# Residue replacements in a minibinder against a Streptosporangiaceae amino acid-binding protein

The target was an amino acid-binding protein from Streptosporangiaceae, or possibly one domain of it. Its site lay mainly on β-strands, where small and nonpolar side chains sat among several arginines.

Target sequence: MGLYAVTVIGRDGPGAVAEITRAVSGGGVVGDSSMSLLSGHLAMTLVVSAGQSGDLLSESLTRGIPGLAVTVTDLTPPPVISPAAAGTRDAAPSSSPASAEITDTDPTGISYALTLHGPSGSDALPATTGLLAEAGCAVTSMTTRVAGNLFVLVADVELPAQADVASLMRAMAAALDGYRIAFRPADPAVM

Starting minibinder, 86 residues: SKEDIEEEFDEILDDFGEVFQSNDADAYDKVKEKIRELIEEIEEELELDDETEKAIDKLIDFLKSGSTNAMDLRVLLIQVYNAIFN

Computed backbone of the complex, before any changes:
Amino acid sequence: MGLYAVTVIGRDGPGAVAEITRAVSGGGVVGDSSMSLLSGHLAMTLVVSAGQSGDLLSESLTRGIPGLAVTVTDLTPPPVISPAAAGTRDAAPSSSPASAEITDTDPTGISYALTLHGPSGSDALPATTGLLAEAGCAVTSMTTRVAGNLFVLVADVELPAQADVASLMRAMAAALDGYRIAFRPADPAVM
Amino acid sequence: SKEDIEEEFDEILDDFGEVFQSNDADAYDKVKEKIRELIEEIEEELELDDETEKAIDKLIDFLKSGSTNAMDLRVLLIQVYNAIFN
């Protein structure tokens, strides 16, 4: 079992977050994650425990999420024989993305806050993002945590005006038995 | 009562929605104060097993730390809820 940080960067598009979470969850057990948008581009980091090598994981994810840049970093301590660190200074930190309010392109969507928690060790992450994609929702930010047997997800999503929120909530409740789910319109005063 | 305590958990969990959407320090501070009051009520009204006391101690330590990490706070609050009600 190796521990990896998976970083995905690229242009956001319909279902991109769902494709990322599906592919990464197929490659291993996903722990903590974070996703944000900056000027129509997504940046997402996931911690993944996997039985395959980082190279194989990288190849699998690159195939599974075409059109996005995928980087897999081994988080386990390296053997002492690695010469690598001396010359790499290209990792200047990018400017911090502004809060989620800078994201997005859909002027007609309705913003919602999604919170969800329940048992860890299931496919709750890809199930949630998959259902959001099927309903035509755009995920504008997302954070997940795994703490022992607890999985917690918090997300900002935008729904198209024609979206059937009640149907989405029923589908989520059916697919995520044992989870507490709250899906609320964003406070208009904050917008 | 235990029912009143559960309702207060629900209210606080709902209040986190504003914290996450606004990044408003005042909203976060109000949630922390409600959690402090909830902890006092729990300790006065309920008999607590060792697991619940450990979860509450972690939550108290977090509140004293000055951390602004709303997601970590929410995780700890849910762990206390699960210890009491599950």

The binder met the site with helices 1 and 4. All structures and outcomes reported here were predicted computationally, and none was measured. Each trial was compared with the parent sequence, the best design at that point, and replacements were carried forward only where stated.

## 1. I78W

Binder Ile78, on helix 4, rested against target His117 and Leu150. With tryptophan there, the design ranked far lower than the parent sequence. No reliable complex was predicted, which suggested that the indole ring was too large for the space.

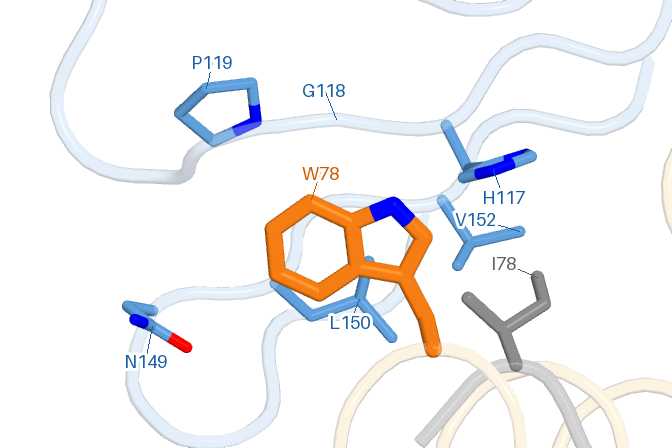
I78W, with the old side chain in gray, the new one in orange, and target residues including His117, Leu150 and Val152 in blue. The close-ups each come from a single predicted structure, whose polar contacts are dashed; the text goes by what most predictions agree on, which may be fewer bonds.

## 2. Q21R, D29Y, R74F and Y81E

Binder Gln21 (helix 1) contacted target Ala113 and Ala186, and binder Arg74 (helix 4) contacted target Thr115. Binder Asp29 (helix 2) and Tyr81 (helix 4) had no consistent target partner. The variant ranked lower. Arg21 kept only target Ala186, Phe74 lay against target Val152 and Val154, Glu81 grazed target Arg180, and Tyr29 stayed unengaged. Lost packing on target Ala113 and Thr115 may have contributed, although no replacement was isolated.

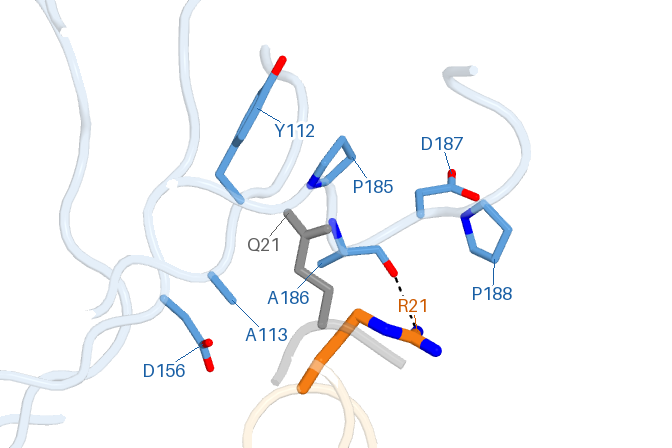
Q21R near target Ala113, Pro185 and Ala186.

## 3. L13K, D14E, R74L and Q79D

On helix 1, binder Leu13 lay against target Arg180, and Asp14 grazed target Arg184. On helix 4, Arg74 contacted target Thr115, and Gln79 skimmed target Ala147 and Leu150. This combination ranked far lower.

The binder shifted. Lys13 hydrogen-bonded to target His117 but sat near the positive target Arg180, while the other new residues made only faint contact. Binder Tyr81 gained a hydrogen bond to that arginine, and binder Met71 and Val75 lost some packing. Charge repulsion and a looser helix 4 were plausible causes.

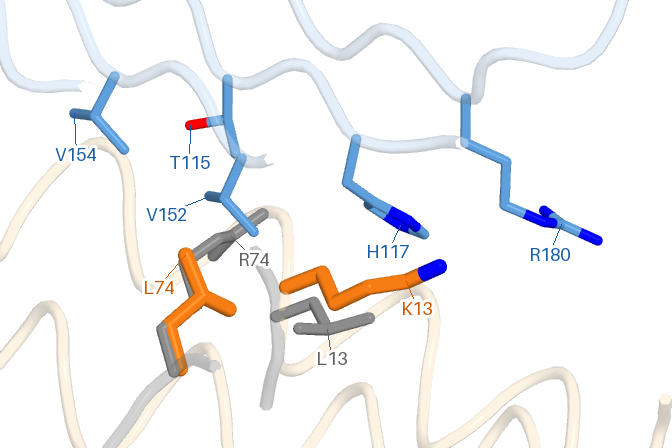
R74L and L13K with target Thr115, His117 and Arg180.

## 4. F20L, M71V, V75A and I78L

Binder Phe20, on helix 1, contacted target Val154. On helix 4, Met71 spanned target Thr143 to Arg145, Val152 and Val154; Val75 met target Arg145 and Val152; and Ile78 met target His117 and Leu150. The design ranked far lower and could not be placed reliably. Shrinking several side chains together probably removed too much nonpolar surface.

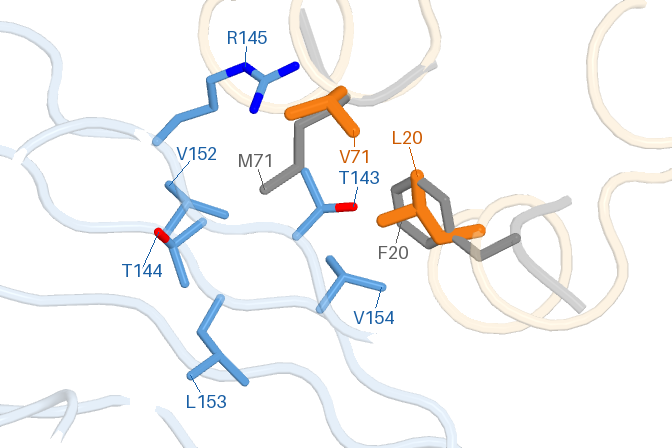
M71V and F20L, overlaid on the parent pose, with target Thr143, Val152 and Val154.

## 5. V75M

Binder Val75 sat against target Arg145 and Val152. Methionine in its place ranked far lower. It kept those partners and also reached target Ala147 and Leu150. Binder Met71 lost target Thr144, and a backbone hydrogen bond appeared between binder Asp10 and target Arg180. These contacts did not explain the large drop, although a long, flexible side chain may have fitted less well than compact valine.

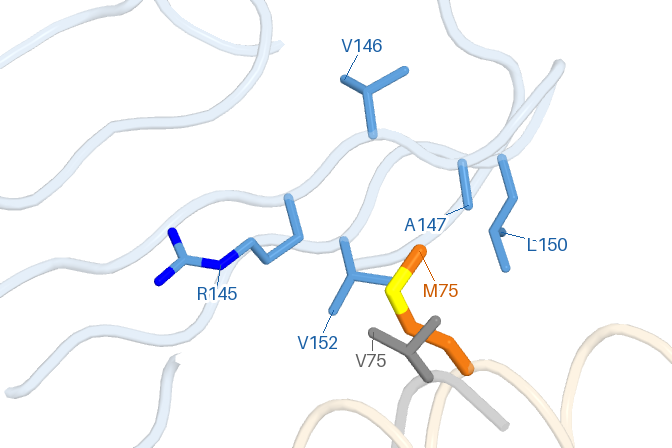
V75M among target Arg145, Ala147, Leu150 and Val152.

## 6. D10I, Q21I, M71Y and V75I

Binder Asp10, on helix 1, formed a salt bridge with target Arg180, and Gln21 contacted target Ala113 and Ala186. Binder Met71 and Val75 shared the surface around target Arg145 and Val152. The variant ranked far lower, without a dependable binding mode. Loss of the charge pair or crowding beneath helix 4 could have been responsible.

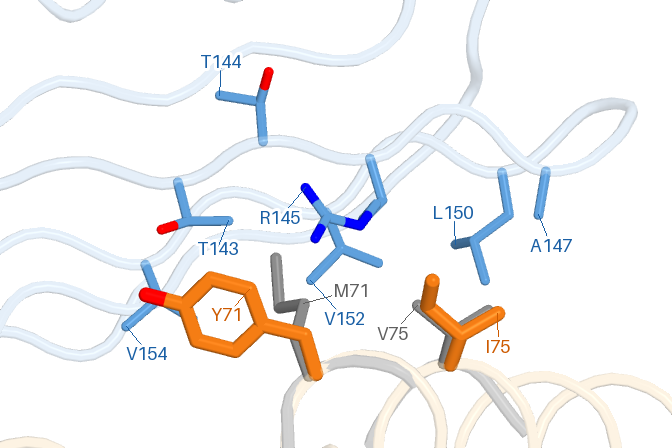
M71Y and V75I, overlaid on the parent pose, with target Thr143, Arg145 and Val152.

## 7. G17Y

Binder Gly17, on helix 1, had no consistent contact with the target. The tyrosine variant ranked higher and became the parent sequence. Tyr17 lay against target Ala113, Thr115, Ala182 and Arg184, and hydrogen-bonded to the threonine and the backbone of Ala182. The ring apparently filled a gap above short target side chains, burying surface while still offering a polar hydroxyl group.

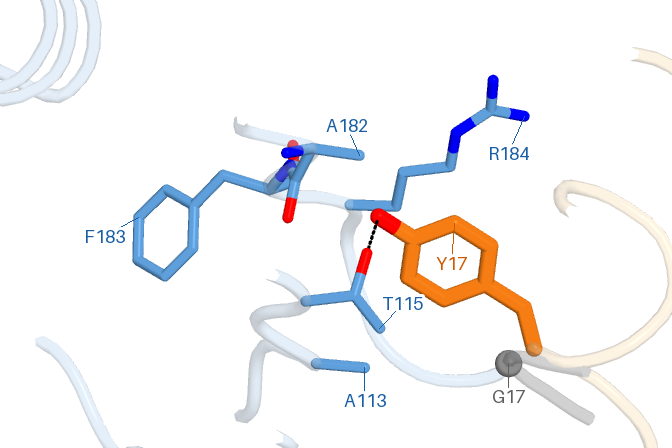
G17Y with target Ala113, Thr115, Ala182 and Arg184.

## 8. D14N, F20W, R74Y and I78M

In the new parent sequence, Asp14 formed a salt bridge with target Arg184. Binder Phe20 contacted target Val154, Arg74 met target Thr115, and Ile78 met target His117, Leu150 and Val152. Together the replacements ranked far lower, and the binder's placement was uncertain. Neutralizing the aspartate and adding bulky rings were both possible causes.

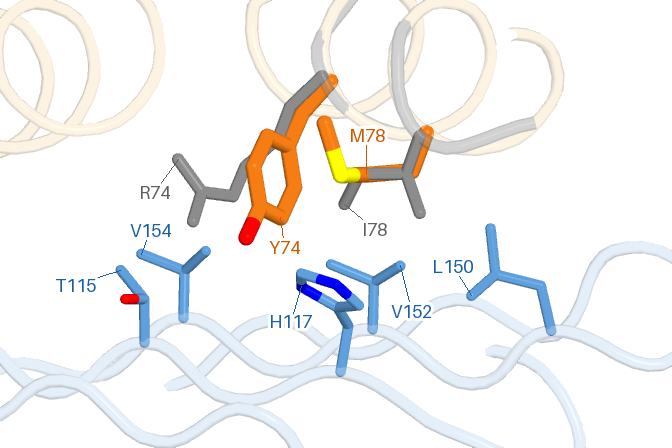
R74Y and I78M, overlaid on the parent pose, with target Thr115, His117 and Leu150.

## 9. D10A, Y17N, M71L and D72N

Binder Asp10 and Asp72 (helix 4) formed salt bridges with target Arg180 and Arg145, respectively. Binder Tyr17 covered the area around target Thr115, and Met71 lay across the target strands bearing Thr143 and Val154. This design ranked far lower and yielded no reliable complex. Losing the aromatic ring along with both acidic groups probably undermined each interface helix.

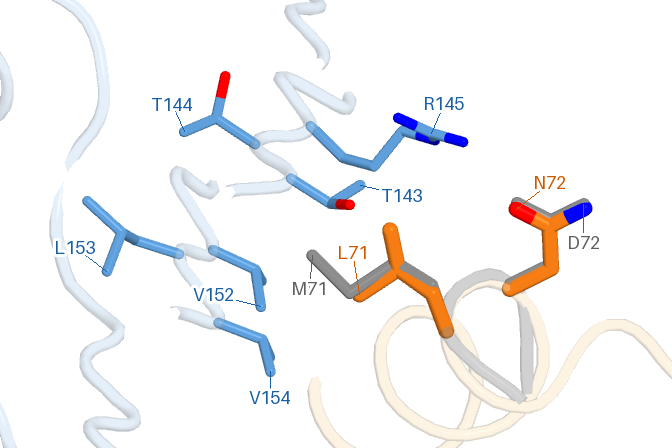
M71L and D72N, overlaid on the parent pose, with target Thr143, Arg145 and Val154.

## 10. N23K

Binder Asn23 lay in the loop after helix 1, without a regular target partner. The ranking was essentially unchanged. Lysine likewise made no lasting contact, so its charge presumably had little influence on the interface.

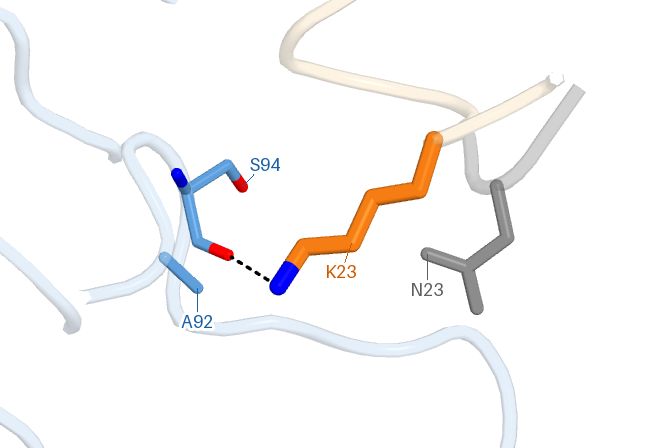
N23K, with the parent binder overlaid on the new pose, and target Ala92 and Ser94.

## 11. L13Q

Binder Leu13 only grazed target His117 and Arg180. With glutamine, the design ranked lower. Gln13 retained just a faint contact with the histidine. So small a contact change explained little, although leucine may have provided useful nonpolar cover at the interface edge.

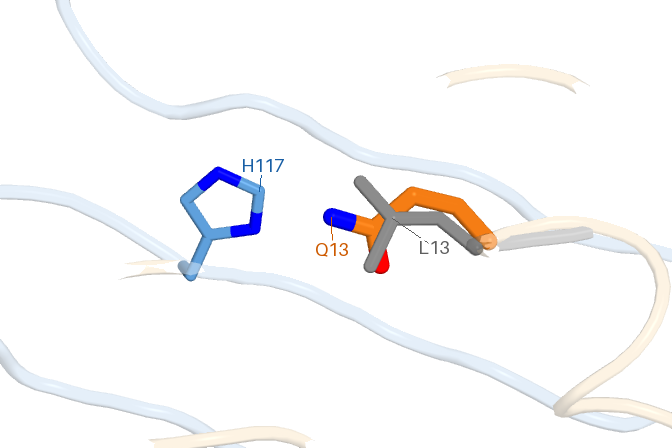
L13Q, with the parent binder overlaid on the new pose, and target His117.

## 12. L13T, Y17L, M71H and V75Y

Binder Leu13 skimmed target His117 and Arg180, while Tyr17 packed and hydrogen-bonded around target Thr115 and Ala182. Binder Met71 and Val75 covered the region of target Arg145 and Val152. The result ranked far lower, with no trustworthy arrangement of the chains. Leucine could not reproduce tyrosine's hydrogen bonds, and the polar rings on helix 4 may have fitted poorly.

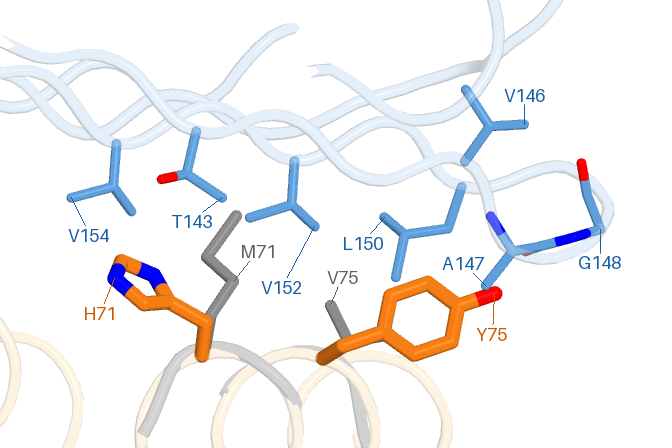
M71H and V75Y, overlaid on the parent pose, with target Thr143, Leu150 and Val152.

## 13. E11D, D14E, D24S and M71V

Binder Glu11 (helix 1) and Asp24 (loop) had no consistent target contacts. Binder Asp14 paired with target Arg184, and Met71 spanned target Thr143 to Arg145 and Val152 to Val154. The variant ranked higher, and all four replacements entered the parent sequence.

Glu14 kept the salt bridge and also packed against the arginine, whereas Val71 contacted only target Thr143 and Val154. Asp11 and Ser24 remained unengaged. Binder Phe20 gained contact with target Thr115, Gln21 hydrogen-bonded to the backbone of target Pro185, and Tyr17 lost its contacts with target Ala182. A longer acid and a more compact nonpolar residue may have let the helices settle better, but their contributions were not separated.

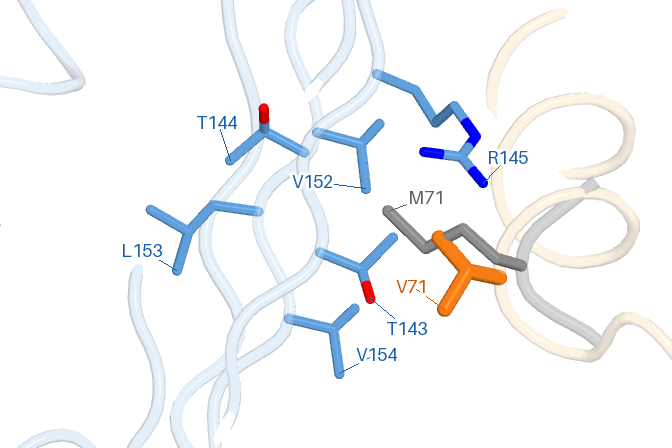
M71V with target Thr143, Arg145, Val152 and Val154.

## 14. N23K

Binder Asn23 still lacked a steady partner in the updated parent sequence. The lysine variant ranked about the same. Lys23 brushed target Asp156, apparently too lightly for the opposite charges to matter.

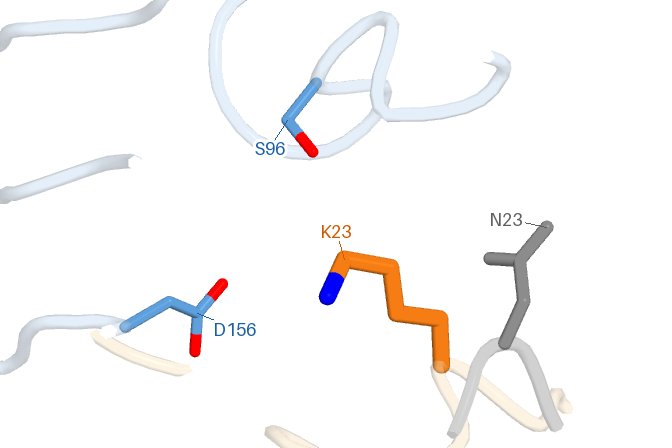
N23K, with the parent binder overlaid on the new pose, and target Ser96 and Asp156.

## 15. I78L

Binder Ile78 contacted target His117 and Leu150. Exchanging it for leucine left the ranking about level. Leu78 kept both partners and added target Val152, consistent with a position that accepted aliphatic residues of this size. Since M71V had also appeared in a higher-ranking design, F20L, V75A or the combination became the likelier cause of the drop in trial 4, although the parent sequence differed.

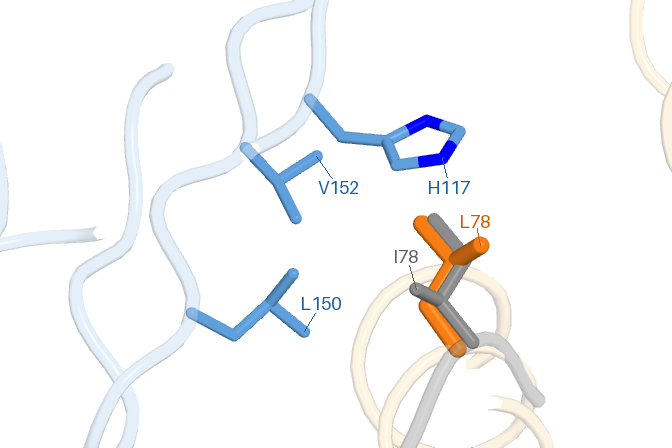
I78L with target His117, Leu150 and Val152.

## 16. R74F

Binder Arg74 lay against target Thr115. The phenylalanine variant ranked lower. Phe74 contacted target Thr115, His117 and Val152, but binder Tyr17 lost its hydrogen bond to the threonine and traded target Ala113 for Ala182. Binder Gln21 exchanged target Ala186 for Arg184 and a backbone hydrogen bond with Asp187. The new ring may have gained its packing at the expense of helix 1.

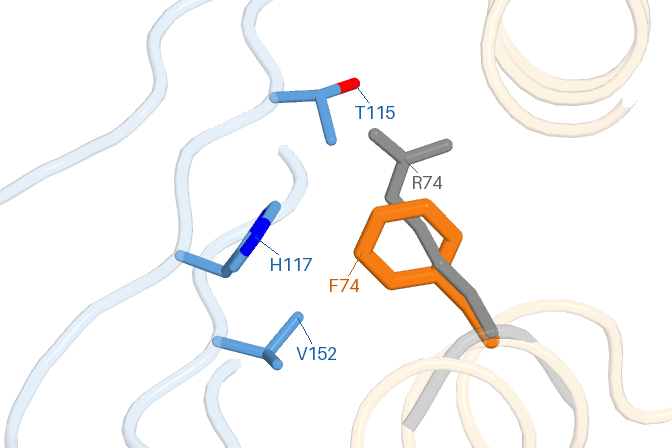
R74F, with the parent binder overlaid on the new pose, and target Thr115, His117 and Val152.

## Best design and target preferences

The best design came from trial 13 and carried E11D, D14E, G17Y, D24S and M71V. It ranked far higher than the starting minibinder, and its interface was predicted with confidence.

Final sequence: SKEDIEEEFDDILEDFYEVFQSNSADAYDKVKEKIRELIEEIEEELELDDETEKAIDKLIDFLKSGSTNAVDLRVLLIQVYNAIFN

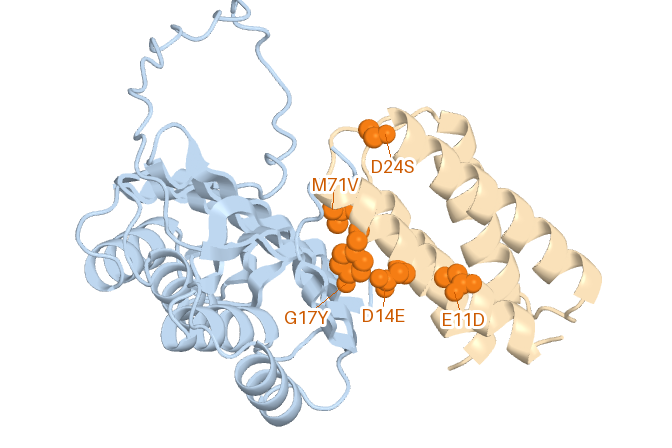
The final complex, with the target in pale blue, the binder in pale orange and side chains that differ from the start as orange spheres.

On binder helix 1, the predictions favored tyrosine at position 17, the only replacement that raised the ranking alone, lying over target Ala113 and Arg184 and hydrogen-bonding to target Thr115. Beside it, binder Phe20 covered target Thr115 and Val154, and binder Gln21 hydrogen-bonded to the target backbone at Arg184 and Pro185.

On helix 4, they favored compact nonpolar residues against the target strands: valine at 71 and 75, and isoleucine or leucine at 78. Binder Arg74 was preferred to phenylalanine, and Gln79 hydrogen-bonded to the backbone of target Ala147. Acidic binder residues Asp10, Glu14 and Asp72 paired with target Arg180, Arg184 and Arg145, respectively, although none was tested alone.

The predictions disfavored tryptophan at binder position 78, methionine at 75, glutamine at 13, and the combinations that removed salt bridges or Tyr17. Added bulk helped where glycine had apparently left room, but extra contacts at already occupied positions did not by themselves make a design rank higher.